Antibody Fv edits against a Streptomyces glutaredoxin-like protein

The target, a glutaredoxin-like protein from Streptomyces: MQGTLTMYSTTWCGYCRRLKSQLDREGISYVEINIEEDPQSAAFVEKANNGNQTVPTVLVVPPNGGENIVMTNPSLAQVKQALAI

The starting antibody Fv: VH: QVQLQQSGAELSKPGASVKMSCKASGYTFTSNAIHWIKQRPGQGLEWIGYISLKTGGTEYNQNFKDKATLTADKSSSTAYMELSSLTSEDSAVYYCARFTETDSYWGQGTTLTVSS VL: DIQLTQSPSSLAVSAGDNVTMSCKSSQSDDADDPDLISLAWYQQKPGQSPKLLIYWLSRRHSGVPDRFTGSGSGTDFTLTISRVQVEDLAIYYCHQSLHLMTFGGGTKLEIK

The predicted pose of the binder on its target:
């Protein structure tokens, strides 16, 4: 069973654009959610970041079960480790 | 055409508060954030923070967390900035702006003068 | 926070000169793809709001003449204006949007 990756972003976020480019180059699938357009996602990011809307924030559902992993501004390596790839 | 229309010039006394507005109109954006930027006379640009017109979510420059409060009226597409405990250091032109990946749109600026 | 330091603070040149101004970042940004460098340059003419000149390190915004060139890597970035014209009188700001937003202190360009 493959893990899943959701990236919370804004359109003007440089680190978001960089992480997306890294994921795209490696063919890693993800869902991107713009927090400026989605109140529930903005609230999730705020809760994960002590009240701040810090992006990129990622949610990983790991393969073969395990607890979900939330990371703020992760490296590609950290994302791959969470996805077990 | 995207337009950001800011409220008119303000004259305030030290210790007071002031609230200024930025109304967004025109074409649909891919970004809902309104950013605020301060420019003192003859000085550079300082980013204050942003607010989403859709969600009301905010982020602030640390230097402005105790000075500025950003709010929004989603139904009128208007962002507000309130500046508290005014001093002469707050005398400046304040811009609102929108940024996309490859573009920016700026209001005309609101001049605040704080004098006794 | 990412800090941007511009130099010089001002310069005066004759029309037709070439000028170069510097922006130093407190954080290195040397992505292999220049389009992943979130450094921009803004022009502010007297009495006007800032106007985007260069985004993503070196991409000219629509309508910007090709005499404006952005470049750099790591912590060191430059704006070059070839054959400066009288209408280029402005303050030039570098700007980063890699993390939040920061402007440099500006470089004022005057034409003698």
């Amino acid at each position: 069973m493959q893990g899943t990756l959701t990236m919370y972003s804004t359109t003007w976020c440089g680190y978001c654009r960089r992480l997306k480019s890294q994921l795209d180059r490696e063919g890693i699938s993800y869902v991107e959610i713009n927090i400026e357009e989605d109140p529930q996602s903005a609230a999730f990011v705020e809760k994960a970041n002590n009240g701040n809307q810090t992006v990129p924030t990622v949610l990983v559902v790991p393969p073969n079960g395990g607890e979900n992993i939330v990371m703020t501004n992760p490296s590609l390596a950290q994302v791959k480790q969470a996805l077990a790839i | 055409q995207v337009q950001l229309q800011q409220s008119g010039a303000e004259l305030s006394k030290p210790g007071a508060s002031v609230k200024m507005s930025c109304k967004a109109s025109g074409y649909t954006f891919t970004s809902n954030a309104i950013h605020w930027i301060k420019q003192r006379p003859g000085q550079g640009l300082e980013w204050i923070g942003y607010i989403s017109l859709k969600t009301g979510g905010t982020e602030y420059n640390q230097n402005f967390k105790d000075k500025a409060t950003l709010t929004a009226d989603k139904s009128s597409s208007t962002a507000y900035m309130e500046l508290s405990s005014l001093t002469s250091e707050d005398s400046a032109v304040y811009y609102c702006a929108r940024f996309t990946e490859t573009d920016s749109y700026w209001g005309q600026g609101t001049t605040l003068t704080v004098s006794s | 926070d990412i800090q941007l330091t511009q130099s010089p603070s001002s310069l005066a040149v004759s029309a037709g000169d070439n000028v170069t101004m510097s922006c130093k970042s407190s954080q290195s940004d040397d992505a292999d793809d220049p389009d992943l460098i979130s450094l921009a340059w803004y022009q502010q003419k007297p009495g006007q709001s800032p106007k985007l000149l260069i985004y993503w390190l070196s991409r000219r915004h629509s309508g910007v003449p090709d005499r404006f060139t952005g470049s750099g890597s790591g912590t060191d970035f430059t704006l070059t204006i070839s054959r400066v014209q009288v209408e280029d009188l402005a303050i030039y700001y570098c700007h980063q949007s890699l993390h939040l937003m920061t402007f440099g202190g500006g470089t004022k360009l005057e034409i003698k």

The site ran from the target's W12 loop into the helix bearing G14, Y15, R17, R18 and S21, with E36 and Q53 on another flank. At the start, the heavy chain faced E36 and Q53, the light chain lay along the helix, and both touched W12. Antibody residues are numbered sequentially along each chain, and residues named without a chain, as contact partners, are the target's. All structures and effects here came from a prediction model and may not reflect real binding.

1. The first candidate was heavy-chain G57N+T58D+F99Y. The old residues only grazed the target: G57 near E46 and Q53, T58 near Q53, and F99 near T11 and W12. When these edits were introduced, predicted binding improved, making this the best design so far. Heavy-chain Y99 rested against W12 and the D58 backbone hydrogen-bonded to Q53, while N57 remained loosely engaged. Closer contact with W12 and Q53 may have helped, though no edit could be credited separately.

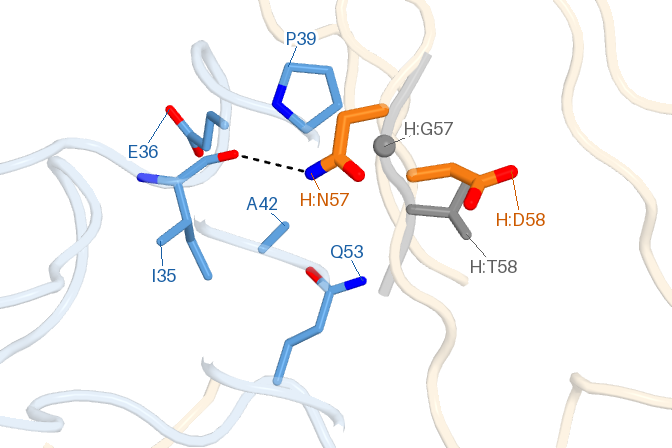
Heavy-chain G57N and T58D near target I35, E36 and Q53, with the old binder overlaid on the new pose (old side chains gray, new ones orange, target residues blue). These views use one predicted model apiece and draw its polar contacts as dashes; only those that persist from model to model count as bonds in the text.

2. Heavy-chain S52N+N57F replaced a serine that brushed E36 and an asparagine loosely facing I35, E36, A42 and Q53. The computed verdict was improvement, and both edits were carried forward. Heavy-chain N52 hydrogen-bonded to E36, and F57 lay against T10, I35, E36 and Q53. The amide probably suited the carboxylate, while the ring covered surface that asparagine had hardly reached.

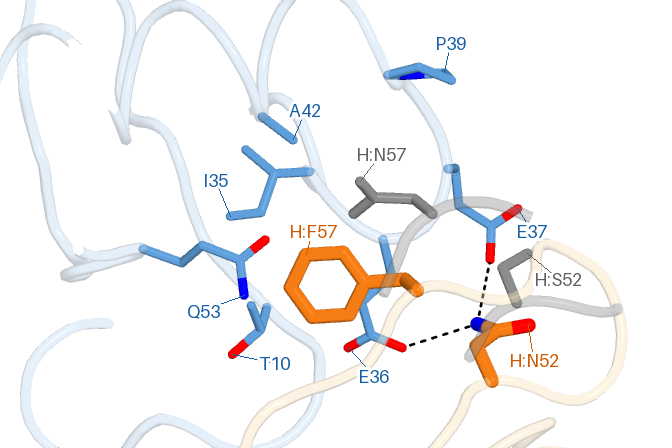
Heavy-chain S52N and N57F with target T10, I35, E36 and Q53.

3. Light-chain A31W enlarged a CDR-L1 residue that just skimmed R18. The prediction was probable impairment, so the edit was dropped. The indole leaned on R18 and Q22, but the light-chain D30 backbone lost its hydrogen bond to R18. The added bulk may have disturbed the loop's fit.

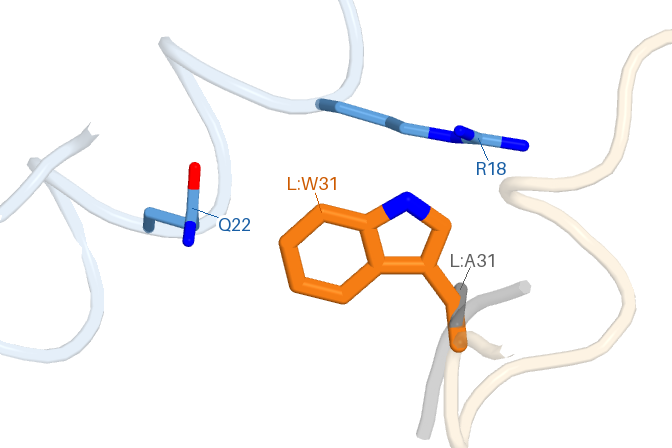
Light-chain A31W beside target R18 and Q22.

4. Light-chain D32S removed an aspartate that formed a salt bridge with R25. For this edit, predicted binding was about steady, and the best design so far stood. The serine found no lasting partner. The bridge apparently contributed little, as is common for ion pairs at an interface's wet rim.

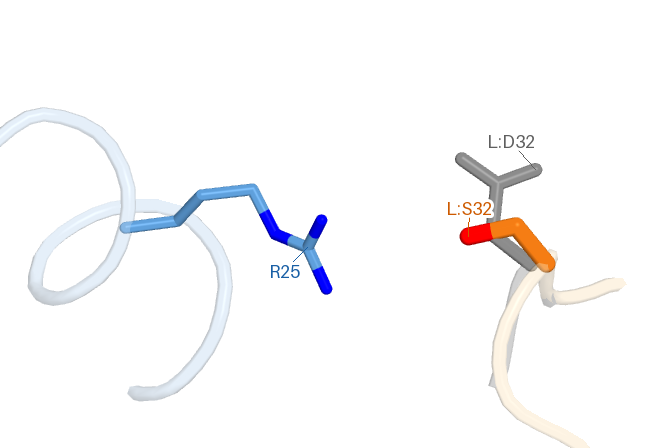
Light-chain D32S near target R25.

5. Next came heavy-chain Y50F+light-chain S97N. The tyrosine lay against E36, while the serine touched W12 and made a main-chain hydrogen bond with G14. This candidate was expected to bind more weakly than the best design so far, and was set aside. Heavy-chain F50 touched both W12 and E36, whereas light-chain N97 kept the G14 bond but left W12. Either that loss or the missing tyrosine hydroxyl could have been responsible.

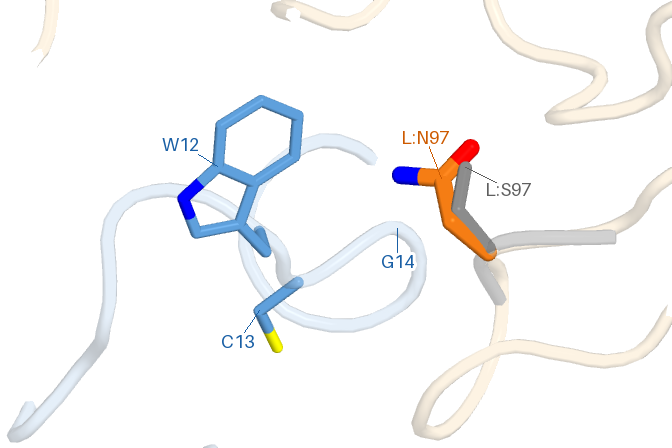
Light-chain S97N with target W12, C13 and G14.

6. Heavy-chain E101Y replaced a CDR-H3 glutamate that lay against W12 and paired with R17. Given this edit, the binder was predicted to bind far worse, and it was not kept. The tyrosine hydrogen-bonded to the T10 and C13 backbone and touched T11, W12, C13 and R17, but the salt bridge was gone and light-chain S97 came off W12. Broader contact seemingly could not replace a well-placed charge.

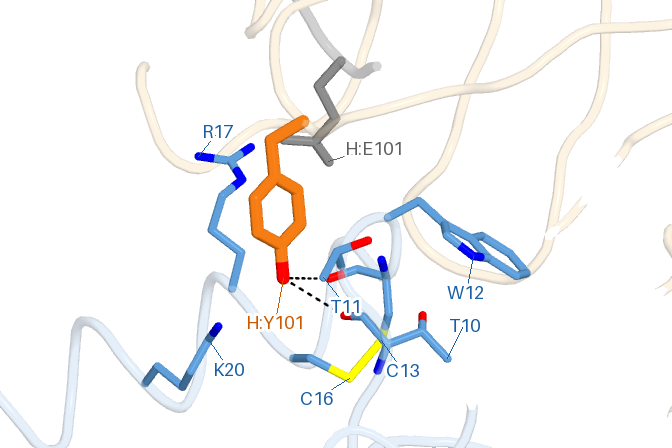
Heavy-chain E101Y among target T10, T11, W12, C13 and R17.

7. Light-chain S97G stripped the side chain from the serine that touched W12 and bonded through its backbone to G14. With glycine introduced, modelled binding weakened greatly, so serine stayed. The G14 bond survived, but the W12 contact did not, just as with asparagine. Serine probably fitted closely against the indole, and glycine may also have loosened CDR-L3.

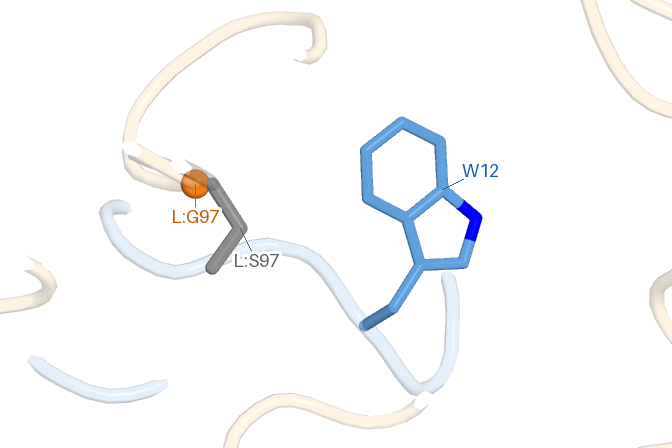
Light-chain S97G beside target W12.

8. Heavy-chain T55Q+F57I+Y99S changed a threonine that bonded to the E36 backbone and touched E37, the ring covering T10, I35, E36 and Q53, and the tyrosine against W12. The computed verdict was severe impairment, and none was retained. Heavy-chain Q55 bonded to the I35 and E36 backbone, but I57 reached only Q53 and S99 scarcely met W12. Losing both aromatic surfaces plausibly outweighed the glutamine's contacts.

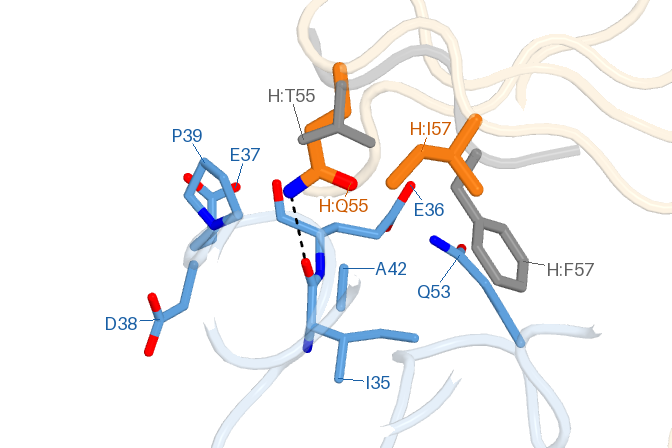
Heavy-chain T55Q and F57I near target I35, E36, P39 and Q53, with the old binder overlaid on the new pose.

9. This candidate combined heavy-chain F57L with light-chain L36Q+S38E. The phenylalanine spanned T10, I35, E36 and Q53; the leucine lay on R17 and S21, its backbone bonded to R18; and the serine hydrogen-bonded to R17. The forecast was a large impairment, and the candidate was discarded. It could not be placed reliably on the target, so no contacts were available to explain the result.

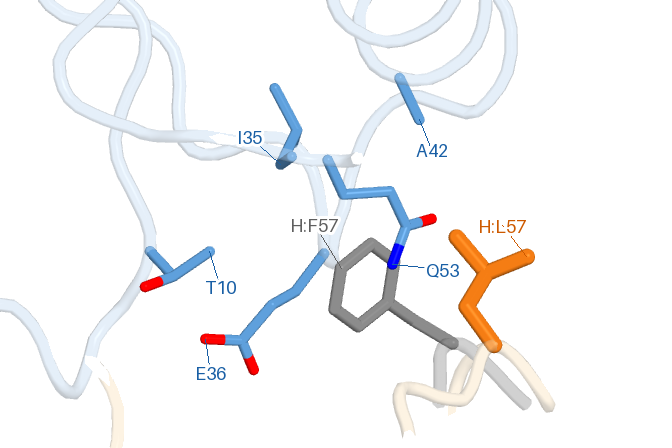
Heavy-chain F57L near target T10, I35, E36 and Q53, with the variant overlaid on the earlier design's pose.

10. Heavy-chain F57D+Y99D+light-chain L36F altered the ring beside I35 and E36, the tyrosine on W12, and the leucine on R17 and S21. For this combination, predicted binding was much lower, and the best design so far was unchanged. The pose shifted, with heavy-chain D99 pairing with R17 and light-chain F36 lying along S21, Q22 and R25. Heavy-chain D57 sat close to E36, where like charges probably repelled. New light-chain salt bridges to R18 and R25 evidently did not compensate.

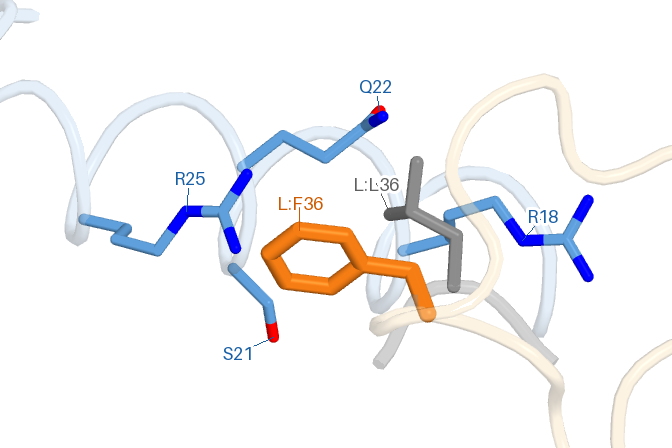
Light-chain L36F with target R18, S21, Q22 and R25, the old binder overlaid on the new pose.

11. Heavy-chain N52L exchanged the amide bonded to E36 for a hydrocarbon of similar size. The variant was expected to bind much more weakly and went no further. Leucine touched I35 and E36 but could offer no side-chain hydrogen bond, and heavy-chain Y50 and T55 lost their hold on E36 too. The carboxylate likely needed a polar partner here.

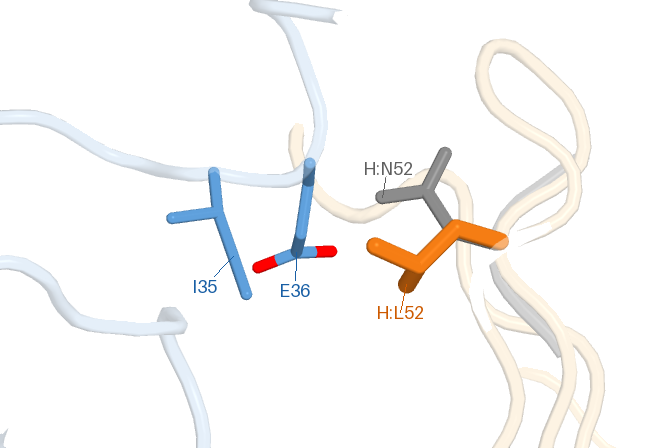
Heavy-chain N52L beside target I35 and E36, with the old binder overlaid on the new pose.

12. Heavy-chain Y50F+light-chain L36D changed the tyrosine against E36 and the leucine on R17 and S21. Given these edits, the binder was predicted to bind worse, so neither was kept. Heavy-chain F50 still touched E36, and light-chain D36 paired with R17 and hydrogen-bonded to S21. The contacts did not readily explain the decline; the cost of desolvating aspartate, or the absent tyrosine hydroxyl, might have.

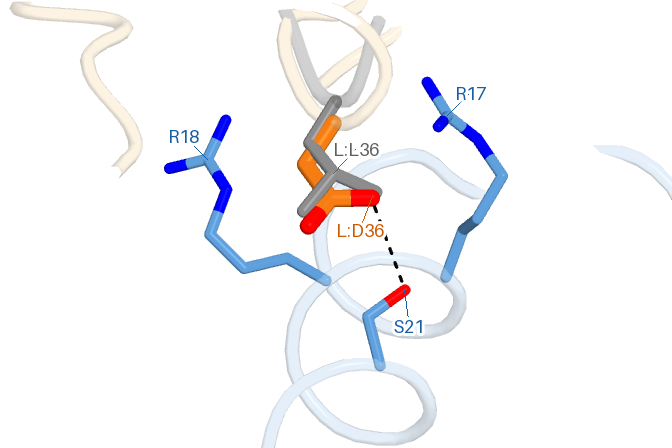
Light-chain L36D with target R17, R18 and S21.

13. Heavy-chain F57G+light-chain L36D removed the ring over T10, I35, E36 and Q53 and again replaced the leucine on R17 and S21. When this pair was introduced, predicted binding fell sharply, and it was dropped. Light-chain D36 paired with R17 and R25, but heavy-chain G57 hardly reached the target, and heavy-chain Y50 and T55 let go of E36. The steeper fall than in the previous candidate suggested that the missing ring mattered.

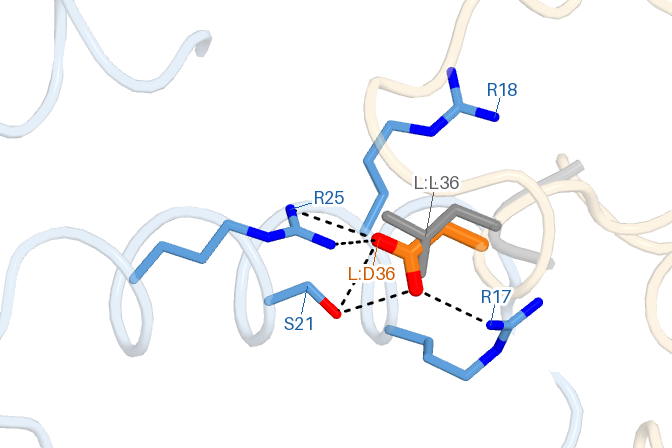
Light-chain L36D with target R17, R18, S21 and R25.

14. Heavy-chain Y50W+light-chain D30N enlarged the aromatic beside E36 and neutralized an aspartate whose backbone bonded to R18. The modelled verdict was major impairment, leaving the best design so far in place. Heavy-chain W50 touched W12 and Q53 instead of E36, heavy-chain N52 and T55 lost their E36 hydrogen bonds, and light-chain N30 made no stable contact. The indole may have crowded CDR-H2, though both ends of the interface had changed.

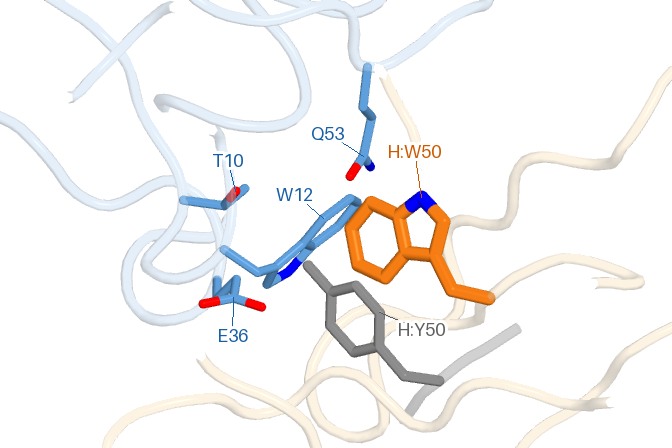
Heavy-chain Y50W among target T10, W12, E36 and Q53.

15. Heavy-chain Y50I+N52R replaced the tyrosine touching E36 and the asparagine bonded to it. The prediction was strong impairment, and both were rejected. Heavy-chain R52 formed salt bridges with E36 and E37, I50 touched W12, and light-chain S97 lost its W12 contact. Complementary charge was apparently not enough, perhaps because arginine was too long or isoleucine poorly replaced the ring.

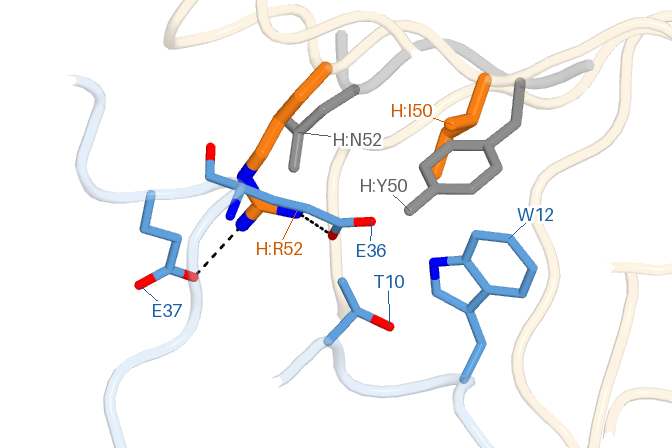
Heavy-chain Y50I and N52R with target T10, W12, E36 and E37.

16. Light-chain M101F replaced a CDR-L3 methionine lying against W12. For this edit, predicted binding was higher, and it became the best design so far. The phenylalanine kept that contact, while light-chain S97 gained a hydrogen bond to W12 and heavy-chain Y50 gained one to E36. A rigid ring probably seated the indole better than flexible methionine had, helping nearby polar groups line up.

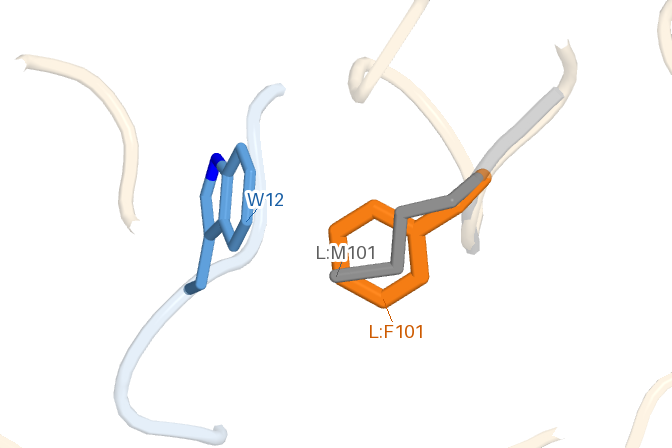
Light-chain M101F beside target W12.

17. Heavy-chain E101Q neutralized the glutamate that touched W12 and paired with R17, keeping nearly its shape. This variant was expected to bind more weakly than the best design so far, so glutamate remained. Glutamine only grazed W12, C13 and R17, and heavy-chain H35 and Y99 came off W12 as other residues moved in. Together with the tyrosine result, this suggested that the charge itself helped anchor CDR-H3.

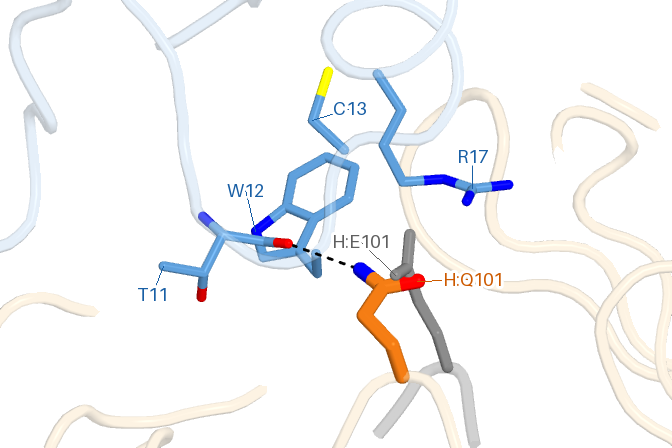
Heavy-chain E101Q with target T11, W12, C13 and R17.

18. Heavy-chain F57G+light-chain L98H removed the ring over T10, I35, E36 and Q53 and replaced a leucine that lay on G14 and Y15, with main-chain hydrogen bonds to both. Given these edits, the binder was predicted to bind far worse, and they were not adopted. Light-chain H98 kept the surface contact but lost those bonds, heavy-chain G57 had no consistent partner, and heavy-chain Y50 and T55 lost their E36 bonds. Either edit could have contributed.

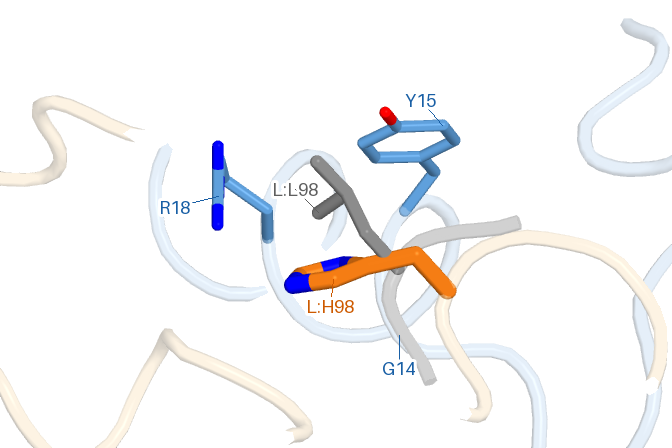
Light-chain L98H with target G14, Y15 and R18.

The overall best was candidate 16, carrying heavy-chain S52N+G57F+T58D+F99Y and light-chain M101F. It had a confidently modelled interface and was predicted to bind far better than the starting design.

Its sequence: VH: QVQLQQSGAELSKPGASVKMSCKASGYTFTSNAIHWIKQRPGQGLEWIGYINLKTGFDEYNQNFKDKATLTADKSSSTAYMELSSLTSEDSAVYYCARYTETDSYWGQGTTLTVSS VL: DIQLTQSPSSLAVSAGDNVTMSCKSSQSDDADDPDLISLAWYQQKPGQSPKLLIYWLSRRHSGVPDRFTGSGSGTDFTLTISRVQVEDLAIYYCHQSLHLFTFGGGTKLEIK

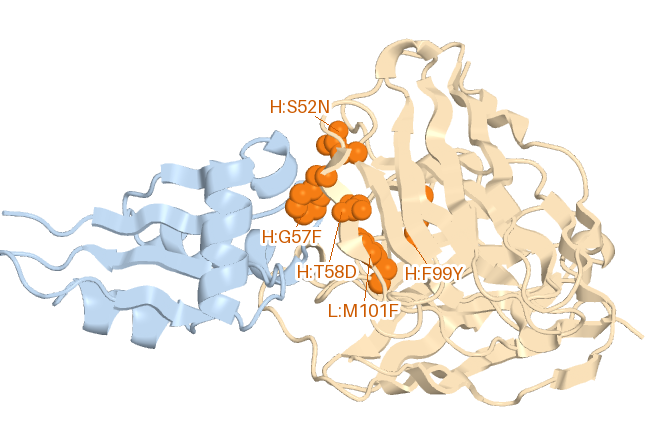
The final complex, with the target pale blue, the binder pale orange and side chains that differ from the start as orange spheres.

The predictions favored, first, a snug and largely aromatic enclosure for target W12, supplied by heavy-chain H35 and Y99 and light-chain H95 and F101, with the small polar light-chain S97 alongside. Around target E36 they favored neutral hydrogen-bond donors, heavy-chain Y50, N52 and T55, with a phenylalanine at heavy-chain 57 spanning T10, I35, E36 and Q53. Every candidate that replaced heavy-chain Y50 or F57 fared worse, although always with other edits present. On the helix, they favored an acid at heavy-chain 101 for target R17. The best design also kept light-chain L36 against R17 and S21, and light-chain L98 against G14 and Y15 with its backbone bonds intact.

The predictions argued against leucine at heavy-chain 52, glycine at light-chain 97, tryptophan at light-chain 31, neutralizing heavy-chain 101 and, less directly, placing an acid beside target E36. The salt bridge to target R25 appeared dispensable, and new salt bridges did not rescue candidates that gave up the close fit around W12 and E36.